The target was a putative RelE-like toxin protein from Escherichia coli. Its site combined a helical surface rich in lysine and glutamine with a strand near the N-terminus.

Target sequence: MRYQVKFREDALKEWQKLDKAIQQQFAKKLKKCCDNPHIPSAKLRGIKDCYKIKLRASGFRLVYQVIDEQLIIAVVAVGKRERSDVYNLASERMR

Starting antibody Fv: VH: QVQLQESGPGLVKPSQTLSLTCSFSGFSLTNGRHDVGWIRQPSGKGLEWLAYIDNNDNTNYNPSLKSRLTISKDTSKNQVSLKITSVTAADTAVYFCARSFQLAVDYWGQGTLVTVSS VL: DIQMTQSTSSLSASVGDRVTITCRASQRLGLLLAWYQQKPGKAVKLLIYYALIFMSGVPSRFSGSGSGTDYTLTISSLQQEDFATYFCQQNESSVGTFGQGTKLEIK

Modelled complex:
């Protein structure tokens, strides 16, 4: 059963600032998540049904929410660690 | 809300220069996230990317048409303009202003028909 | 230069049908492919980019698949508002080329 990727409007703006290479790396990982988005080791505490994707070499982070009822992976936030805490931003957006 | 609106002559005679202007709102080229450019669709045919320009004035042109195309911007007015020199009947098309990121076009104008005829 | 081929120029179908539109690239694209919907008198709409990312407001009946050189757009249960021309576009090269389009017509 395959999930569809959608972006929150604020996350899409962050995505559009990313270099093409970073977008491609995230898109590849998101494609894999579409087959099985519930990855226990990636689950975030304190934000219901949210998971992280890290690009270790570049320091970029992405947070997605799984919406099982609609088969959606919703991208909540994306950014580079050193600028703002992507996880705190995701928590704020998920309230 | 992102909007793009084309303006142009409607009718142009062969050998003249076709000038098109796109006025856009809801975003700015100054933050470097998007390109703005032009796509055309001749009657009964597919879409053809003509040219685009970014916030740093880097331009890309369709190689088959490059010698006849000039794209420019006026950032203060949120406008992007295209000129096509030495037009012929083959340039008759609907012309779309297009906003893109990484070449994917996320917003299109409604298009403006330009007819090249004597 | 990467050429995009949509071998079917028009396709007739009825409301409720499952429809598949194909697109082939002259070179491998990875994920750098987009799908568009065009209706007469309306602005062209981006449906899917990076082969898998859906724009806001795109109904769940639309799906994209494929990799390498072969890509498909599928509409699982066709609705009246889905009759349109559909284009693919490669985003790999500096001038993203479009397929010729597939017009989806009411049977």
């Amino acid at each position: 059963m395959r999930y569809q990727v959608k972006f929150r409007e604020d996350a899409l703006k962050e995505w559009q600032k990313l270099d093409k290479a970073i977008q491609q790396q995230f898109a590849k990982k998101l494609k894999k998540c579409c087959d099985n988005p519930h990855i226990p080791s990636a689950k975030l505490r304190g934000i219901k049904d949210c998971y992280k994707i890290k690009l270790r070499a570049s320091g970029f982070r992405l947070v997605y929410q799984v919406i099982d009822e609609q088969l959606i992976i919703a991208v909540v936030a994306v950014g580079k660690r050193e600028r703002s805490d992507v996880y705190n931003l995701a928590s704020e957006r998920m309230r | 809300q992102v909007q793009l609106q084309e303006s142009g002559p409607g009718l142009v005679k062969p050998s003249q220069t076709l000038s098109l202007t796109c006025s856009f709102s809801g975003f700015s080229l100054t933050n470097g996230r998007h390109d703005v450019g032009w796509i055309r669709q001749p009657s009964g045919k597919g879409l053809e990317w003509l040219a685009y320009i970014d916030n740093n004035d880097n331009t890309n042109y369709n190689p088959s048409l490059k010698s006849r195309l000039t794209i420019s911007k006026d950032t203060s007015k949120n406008q992007v303009s295209l000129k096509i020199t030495s037009v012929t009947a083959a340039d008759t098309a609907v012309y779309f202003c297009a906003r893109s990121f990484q070449l994917a076009v996320d917003y299109w104008g409604q298009g403006t028909l330009v007819t090249v005829s004597s | 230069d990467i050429q995009m081929t949509q071998s079917t120029s028009s396709l007739s179908a009825s409301v409720g049908d499952r429809v598949t539109i194909t697109c082939r690239a002259s070179q491998r694209l990875g994920l750098l492919l987009a799908w568009y919907q065009q209706k007469p008198g309306k602005a062209v709409k981006l449906l899917i980019y990076y082969a898998l990312i859906f724009m806001s407001g795109v109904p769940s009946r639309f799906s994209g698949s494929g990799s390498g050189t072969d890509y498909t757009l599928t509409i699982s249960s066709l609705q009246q508002e889905d009759f349109a021309t559909y284009f693919c576009q490669q985003n790999e090269s500096s001038v993203g080329t479009f397929g010729q389009g597939t017009k989806l017509e009411i049977k």

Structures and outcomes alike came from a predictive model, with nothing measured in a lab. Numbering is sequential along each chain. Binder residues are marked heavy or light; all others belong to the target.

## Trial 1

Heavy R33E + heavy F101L + light Y49I ranked about level with the start, which remained the current lead. Heavy Glu33 replaced a like-charge pairing with Lys17 by a salt bridge, and heavy Leu101 still met Gln16. Light Ile49, in the framework, lost tyrosine's hydrogen bond to Trp15. Gain and loss may have cancelled.

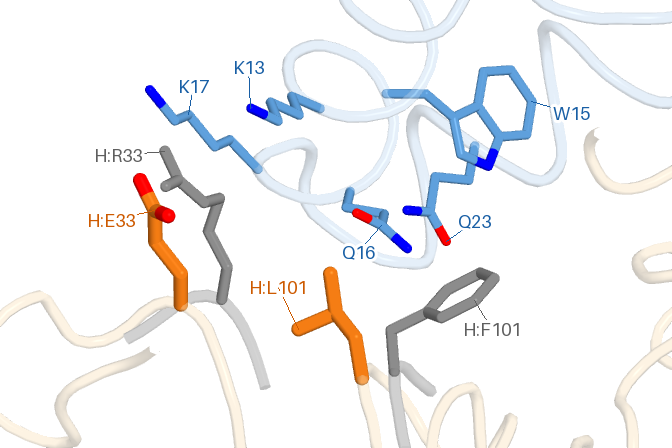
Heavy R33E + heavy F101L near Gln16 and Lys17, with old side chains gray, new ones orange and target residues blue. Only one of the repeated predictions is pictured each time, with dashes for its possible hydrogen bonds; the text counts only contacts that most of the models share.

## Trial 2

With heavy G32S + heavy H34Y + light L32Q + light N91D, computed binding went down. Light Leu32 had rested against Lys20 and Gln24, and light Asn91 had made a backbone hydrogen bond to Lys20. The new pose was too uncertain to interpret.

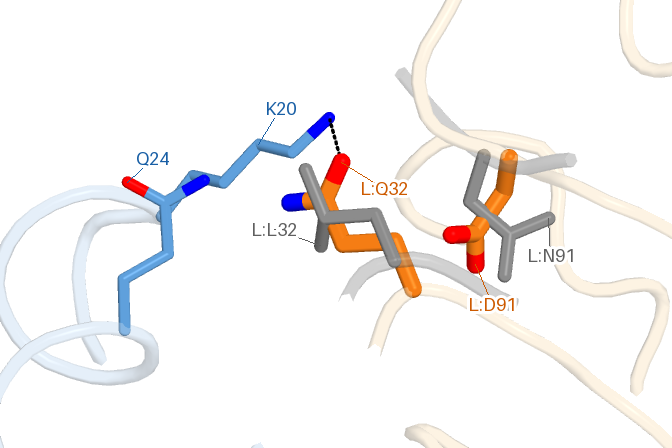
Light L32Q + light N91D with Lys20 and Gln24.

## Trial 3

Heavy H34Y + light Y49M + light I53M + light F54L ranked lower. In CDR-L2, light Ile53 had covered Val5, Phe7 and Trp15, while light Phe54 lay along the strand. Reshaping this hydrophobic surface may have hurt, though no reliable pose emerged.

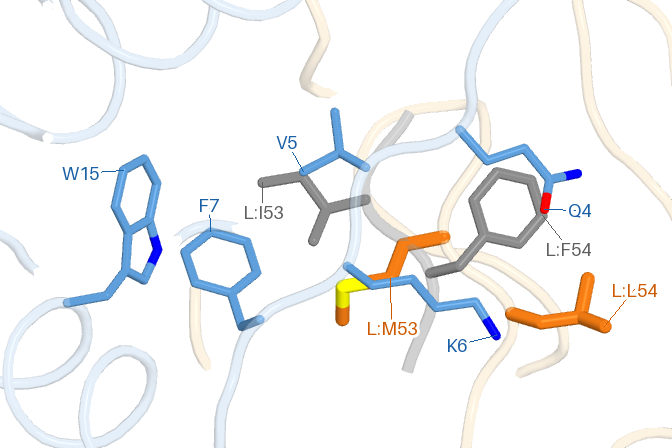
Light I53M + light F54L with Gln4 to Phe7 and Trp15.

## Trial 4

Light G30A + light S93G was less likely to bind, by the model. Neither position had made steady contact and the new placement was uncertain, so contacts left the drop unexplained.

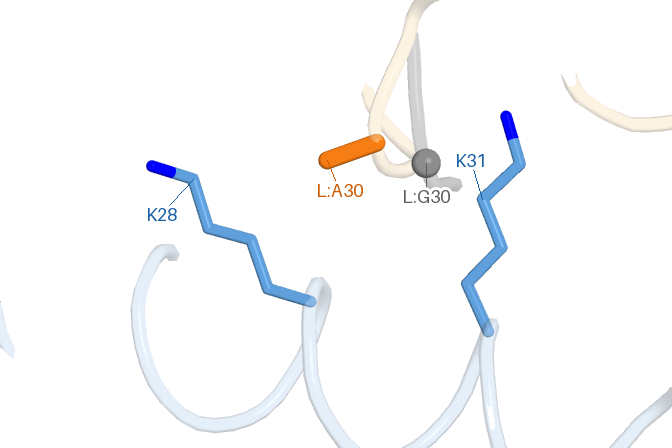
Light G30A with Lys28 and Lys31, the old binder overlaid on the new pose.

## Trial 5

Computed binding fell with heavy R33N + heavy H34Y + light I53M + light F54L. As in trial 3, both strand-facing light residues were replaced, but without a dependable pose no single change could be blamed.

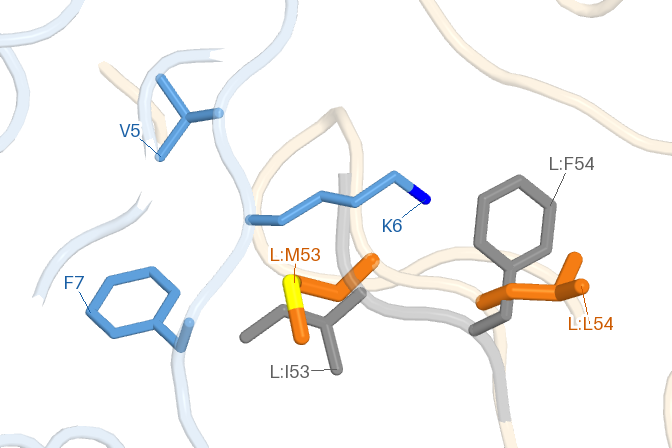
Light I53M + light F54L with Val5, Lys6 and Phe7, the old binder overlaid on the new pose.

## Trial 6

Heavy R33D + light L32N + light F54E left the ranking essentially unchanged, and the start stayed the current lead. The original residues had touched both helix and strand; their replacements could not be placed reliably.

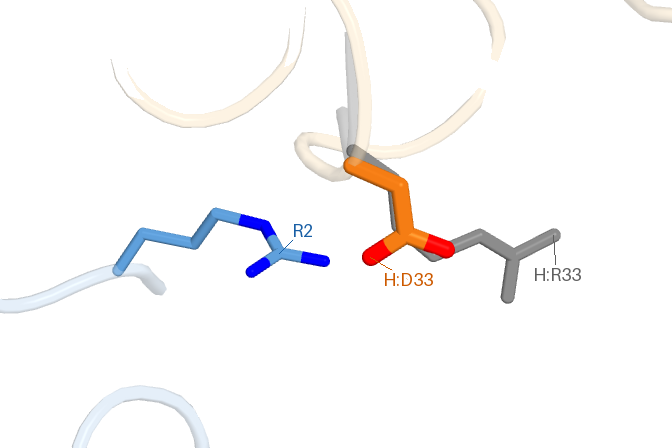
Heavy R33D with Arg2, the old binder overlaid on the new pose.

## Trial 7

Heavy Q102N + light L52F + light E92Q ranked far higher and became the current lead. Light Leu52 had reached only Val5 and Lys31, whereas phenylalanine also met Met1, Ala27, Leu30 and Cys34. The larger ring plausibly filled a mostly nonpolar pocket between strand and helix. In CDR-H3, heavy Asn102 traded contact with Lys20 for a hydrogen bond to Gln23, so the credit may be shared. Light Gln92 lost a backbone hydrogen bond to Lys20.

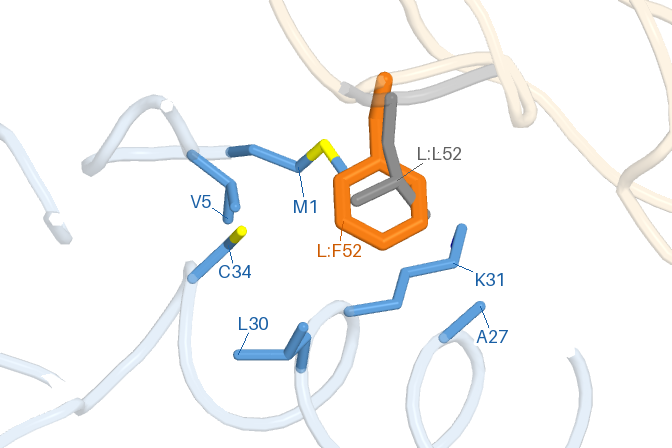
Light L52F among Met1, Val5, Ala27, Leu30, Lys31 and Cys34.

## Trial 8

With heavy N102T + light L29I + light G30A + light L32S, computed binding went up, and all four changes were carried forward. In CDR-L1, light Ser32 exchanged leucine's contact with Lys20 for a hydrogen bond to Gln24, which also gained one from light Gln92. A small hydroxyl group may suit that amide better than a hydrocarbon. Heavy Thr102 kept the Gln23 bond, while light Ile29 and light Ala30 only grazed Gln24.

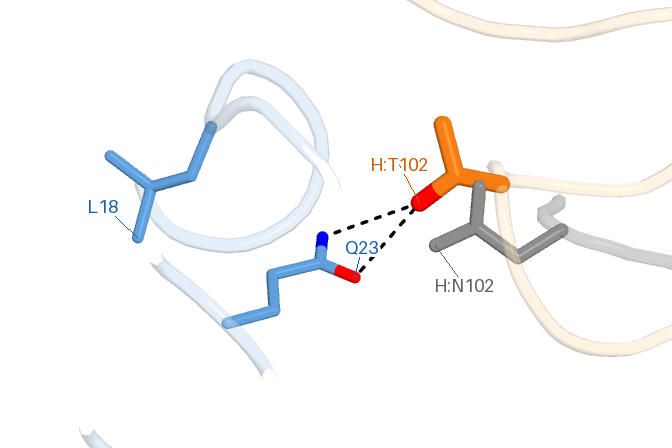
Heavy N102T with Leu18 and Gln23.

## Trial 9

Light F52L + light Q92N was expected to be a weaker binder than the current lead. Light Asn92 preserved the hydrogen bonds to Lys20 and Gln24, but light Leu52 fell short of Ala27, Leu30 and Cys34. An underfilled pocket seemed the likelier cause.

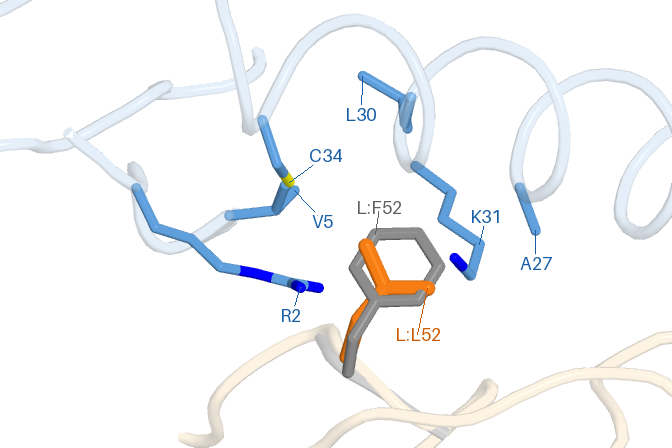
Light F52L with Val5, Ala27, Leu30, Lys31 and Cys34.

## Trial 10

Heavy R33V + heavy T102N + light A30G ranked far lower. Heavy Arg33 had lain against Gln16 and Lys17, a reach that short, branched valine may lack. The other changes undid part of trial 8, and the uncertain pose could not separate their effects.

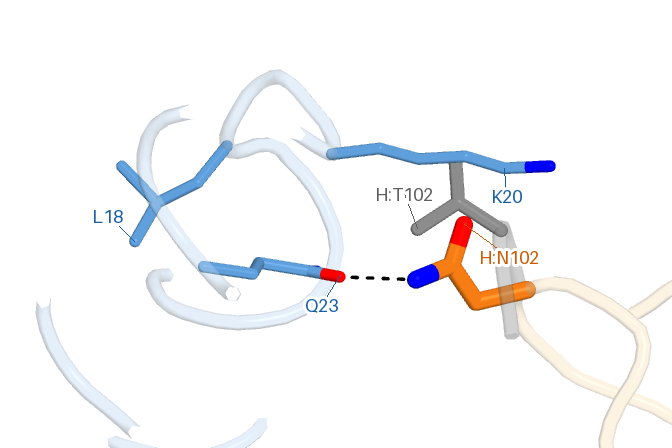
Heavy T102N with Leu18, Lys20 and Gln23.

## Trial 11

For heavy N31T + heavy H34Y + light A30G + light L31I, computed binding went down. Heavy Tyr34 gained a hydrogen bond to Gln16, while heavy Arg33 shifted from that residue toward Leu18 and Asp19. Light Ile31 lost leucine's contact with Lys28, and light Ser32 its bond to Gln24. The new contacts apparently did not offset those lost.

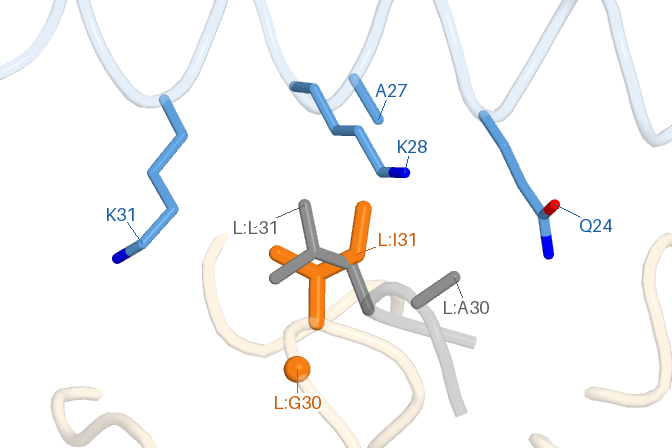
Light L31I + light A30G with Gln24, Ala27, Lys28 and Lys31.

## Trial 12

By the model, heavy R33N + light F52L + light F54Y was much less likely to bind. Light Tyr54 retained the strand contacts, including the backbone pairing with Val5. However, light Leu52 again reached only Val5 and Lys31, and heavy Asn33 lost Gln16, so these shorter side chains were the stronger suspects.

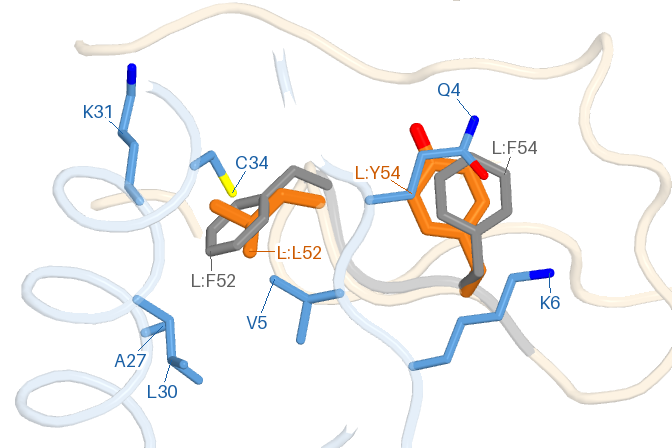
Light F52L + light F54Y with Gln4 to Lys6, Ala27, Leu30, Lys31 and Cys34.

## Trial 13

Heavy R33S + heavy D54N + light L31I + light S32D ranked lower. Light Asp32 kept the Gln24 bond and added a salt bridge to Lys20. Yet light Asn91 and light Gln92 lost hydrogen bonds to Lys20 and Gln24 respectively, light Ile31 lost Lys31, and heavy Ser33 merely brushed the helix. Complementary charge did not carry this combination.

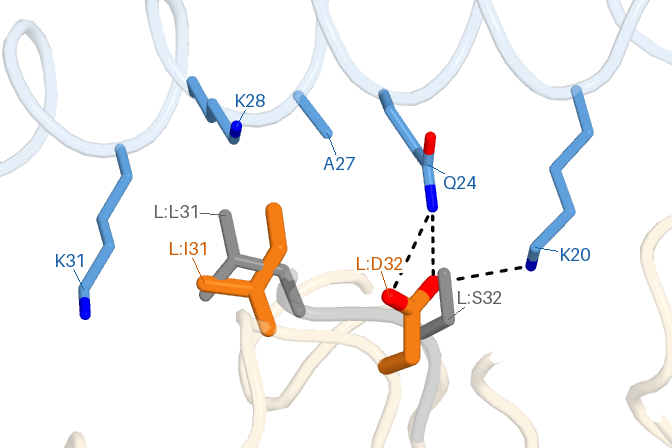
Light L31I + light S32D with Lys20, Gln24, Ala27, Lys28 and Lys31.

## Trial 14

Computed binding dropped sharply with light F52L + light S93G. Although light Gly93 gained a backbone hydrogen bond to Lys20, light Leu52 once more gave up Ala27, Leu30 and Cys34. Glycine may also have loosened CDR-L3.

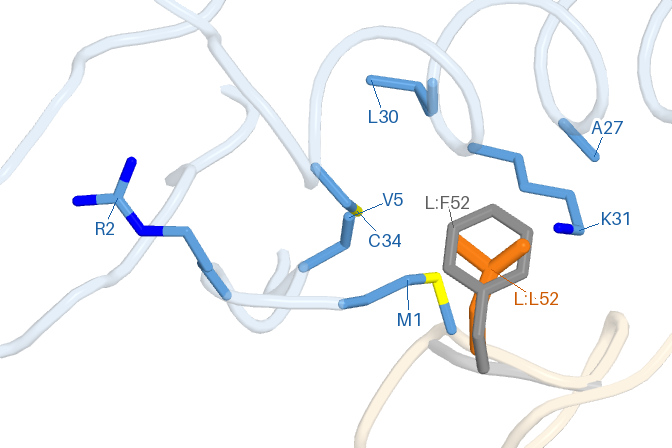
Light F52L with Met1, Val5, Ala27, Leu30, Lys31 and Cys34.

## Trial 15

Light N91Q + light Q92N was expected to be a stronger binder and became the current lead. Light Gln91 lost a backbone hydrogen bond to Lys20, while light Asn92 kept the bonds to Lys20 and Gln24. These contacts did not explain the gain, but the result supported light F52L as the liability in trial 9.

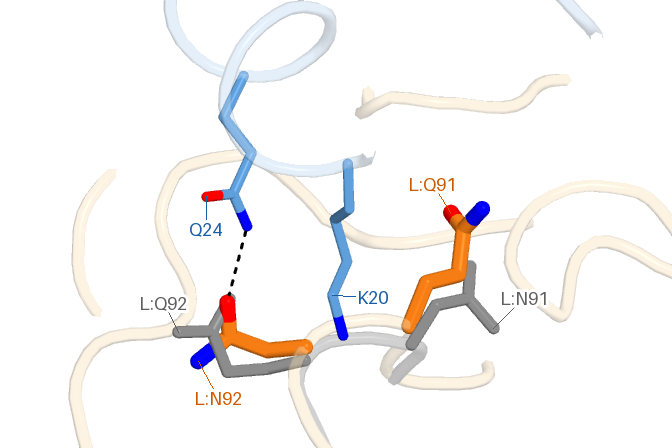
Light N91Q + light Q92N with Lys20 and Gln24.

## Trial 16

Heavy R33S + light I29L + light S32Q + light Y50H ranked far lower. Light Tyr50 had spanned Trp15, Gln23, Gln24 and Ala27 and hydrogen-bonded to Gln23; the smaller histidine kept only Ala27. Light Gln32 and light Asn92 lacked the bonds to Gln24, and heavy Ser33 the bond to Gln16. Thinning this polar network probably contributed.

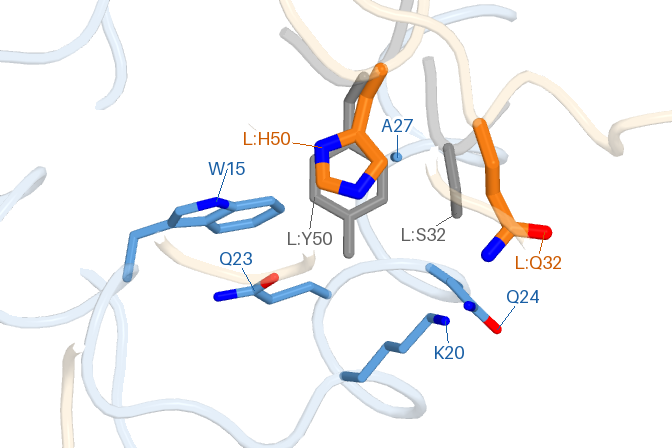
Light Y50H + light S32Q with Trp15, Lys20, Gln23, Gln24 and Ala27.

## Trial 17

With heavy R33Y + heavy H34L + light S32V + light N92Y, computed binding went down steeply. The changes replaced hydrogen-bond partners of Gln16 and Gln24 with aromatic or nonpolar residues. These may have suited the polar helix poorly, but the pose was too doubtful to tell.

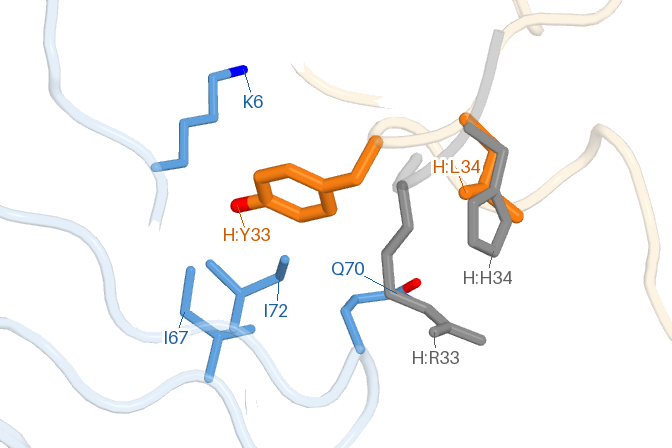
Heavy R33Y + heavy H34L with Lys6, Ile67, Gln70 and Ile72, the old binder overlaid on the new pose.

## What the predictions favored

The best design came from trial 15 and ranked far above the start, with a confidently predicted interface. It carried heavy Q102T + light L29I + light G30A + light L32S + light L52F + light N91Q + light E92N.

Final sequence: VH: QVQLQESGPGLVKPSQTLSLTCSFSGFSLTNGRHDVGWIRQPSGKGLEWLAYIDNNDNTNYNPSLKSRLTISKDTSKNQVSLKITSVTAADTAVYFCARSFTLAVDYWGQGTLVTVSS VL: DIQMTQSTSSLSASVGDRVTITCRASQRIALSLAWYQQKPGKAVKLLIYYAFIFMSGVPSRFSGSGSGTDYTLTISSLQQEDFATYFCQQQNSSVGTFGQGTKLEIK

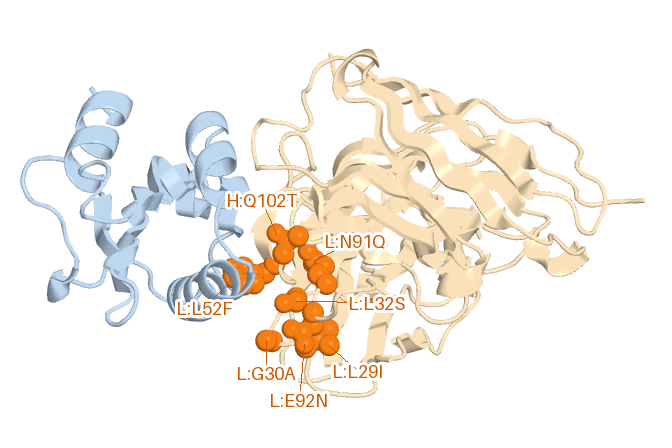
The final complex, with the target pale blue, the binder pale orange and side chains differing from the start as orange spheres.

No change was tested alone, so these preferences are inferences. The predictions favored an aromatic, hydrophobic CDR-L2: light Phe52 between strand and helix, light Tyr50 across Trp15 and Gln23, and light Ile53 and light Phe54 along the strand. On the helix, they favored hydrogen-bond partners for the glutamines: long heavy Arg33 for Gln16, compact heavy Thr102 for Gln23, and light Ser32 and light Asn92 for Gln24.

They disfavored combinations that shrank light Phe52 or light Tyr50, replaced light Ser32, or included heavy H34Y or light L31I. Replacing heavy Arg33 was sometimes tolerated in the starting design but always accompanied a drop later. Although the site was rich in lysine, neither variant with a new salt bridge ranked higher; the predictions preferred a filled pocket surrounded by well-placed hydrogen bonds.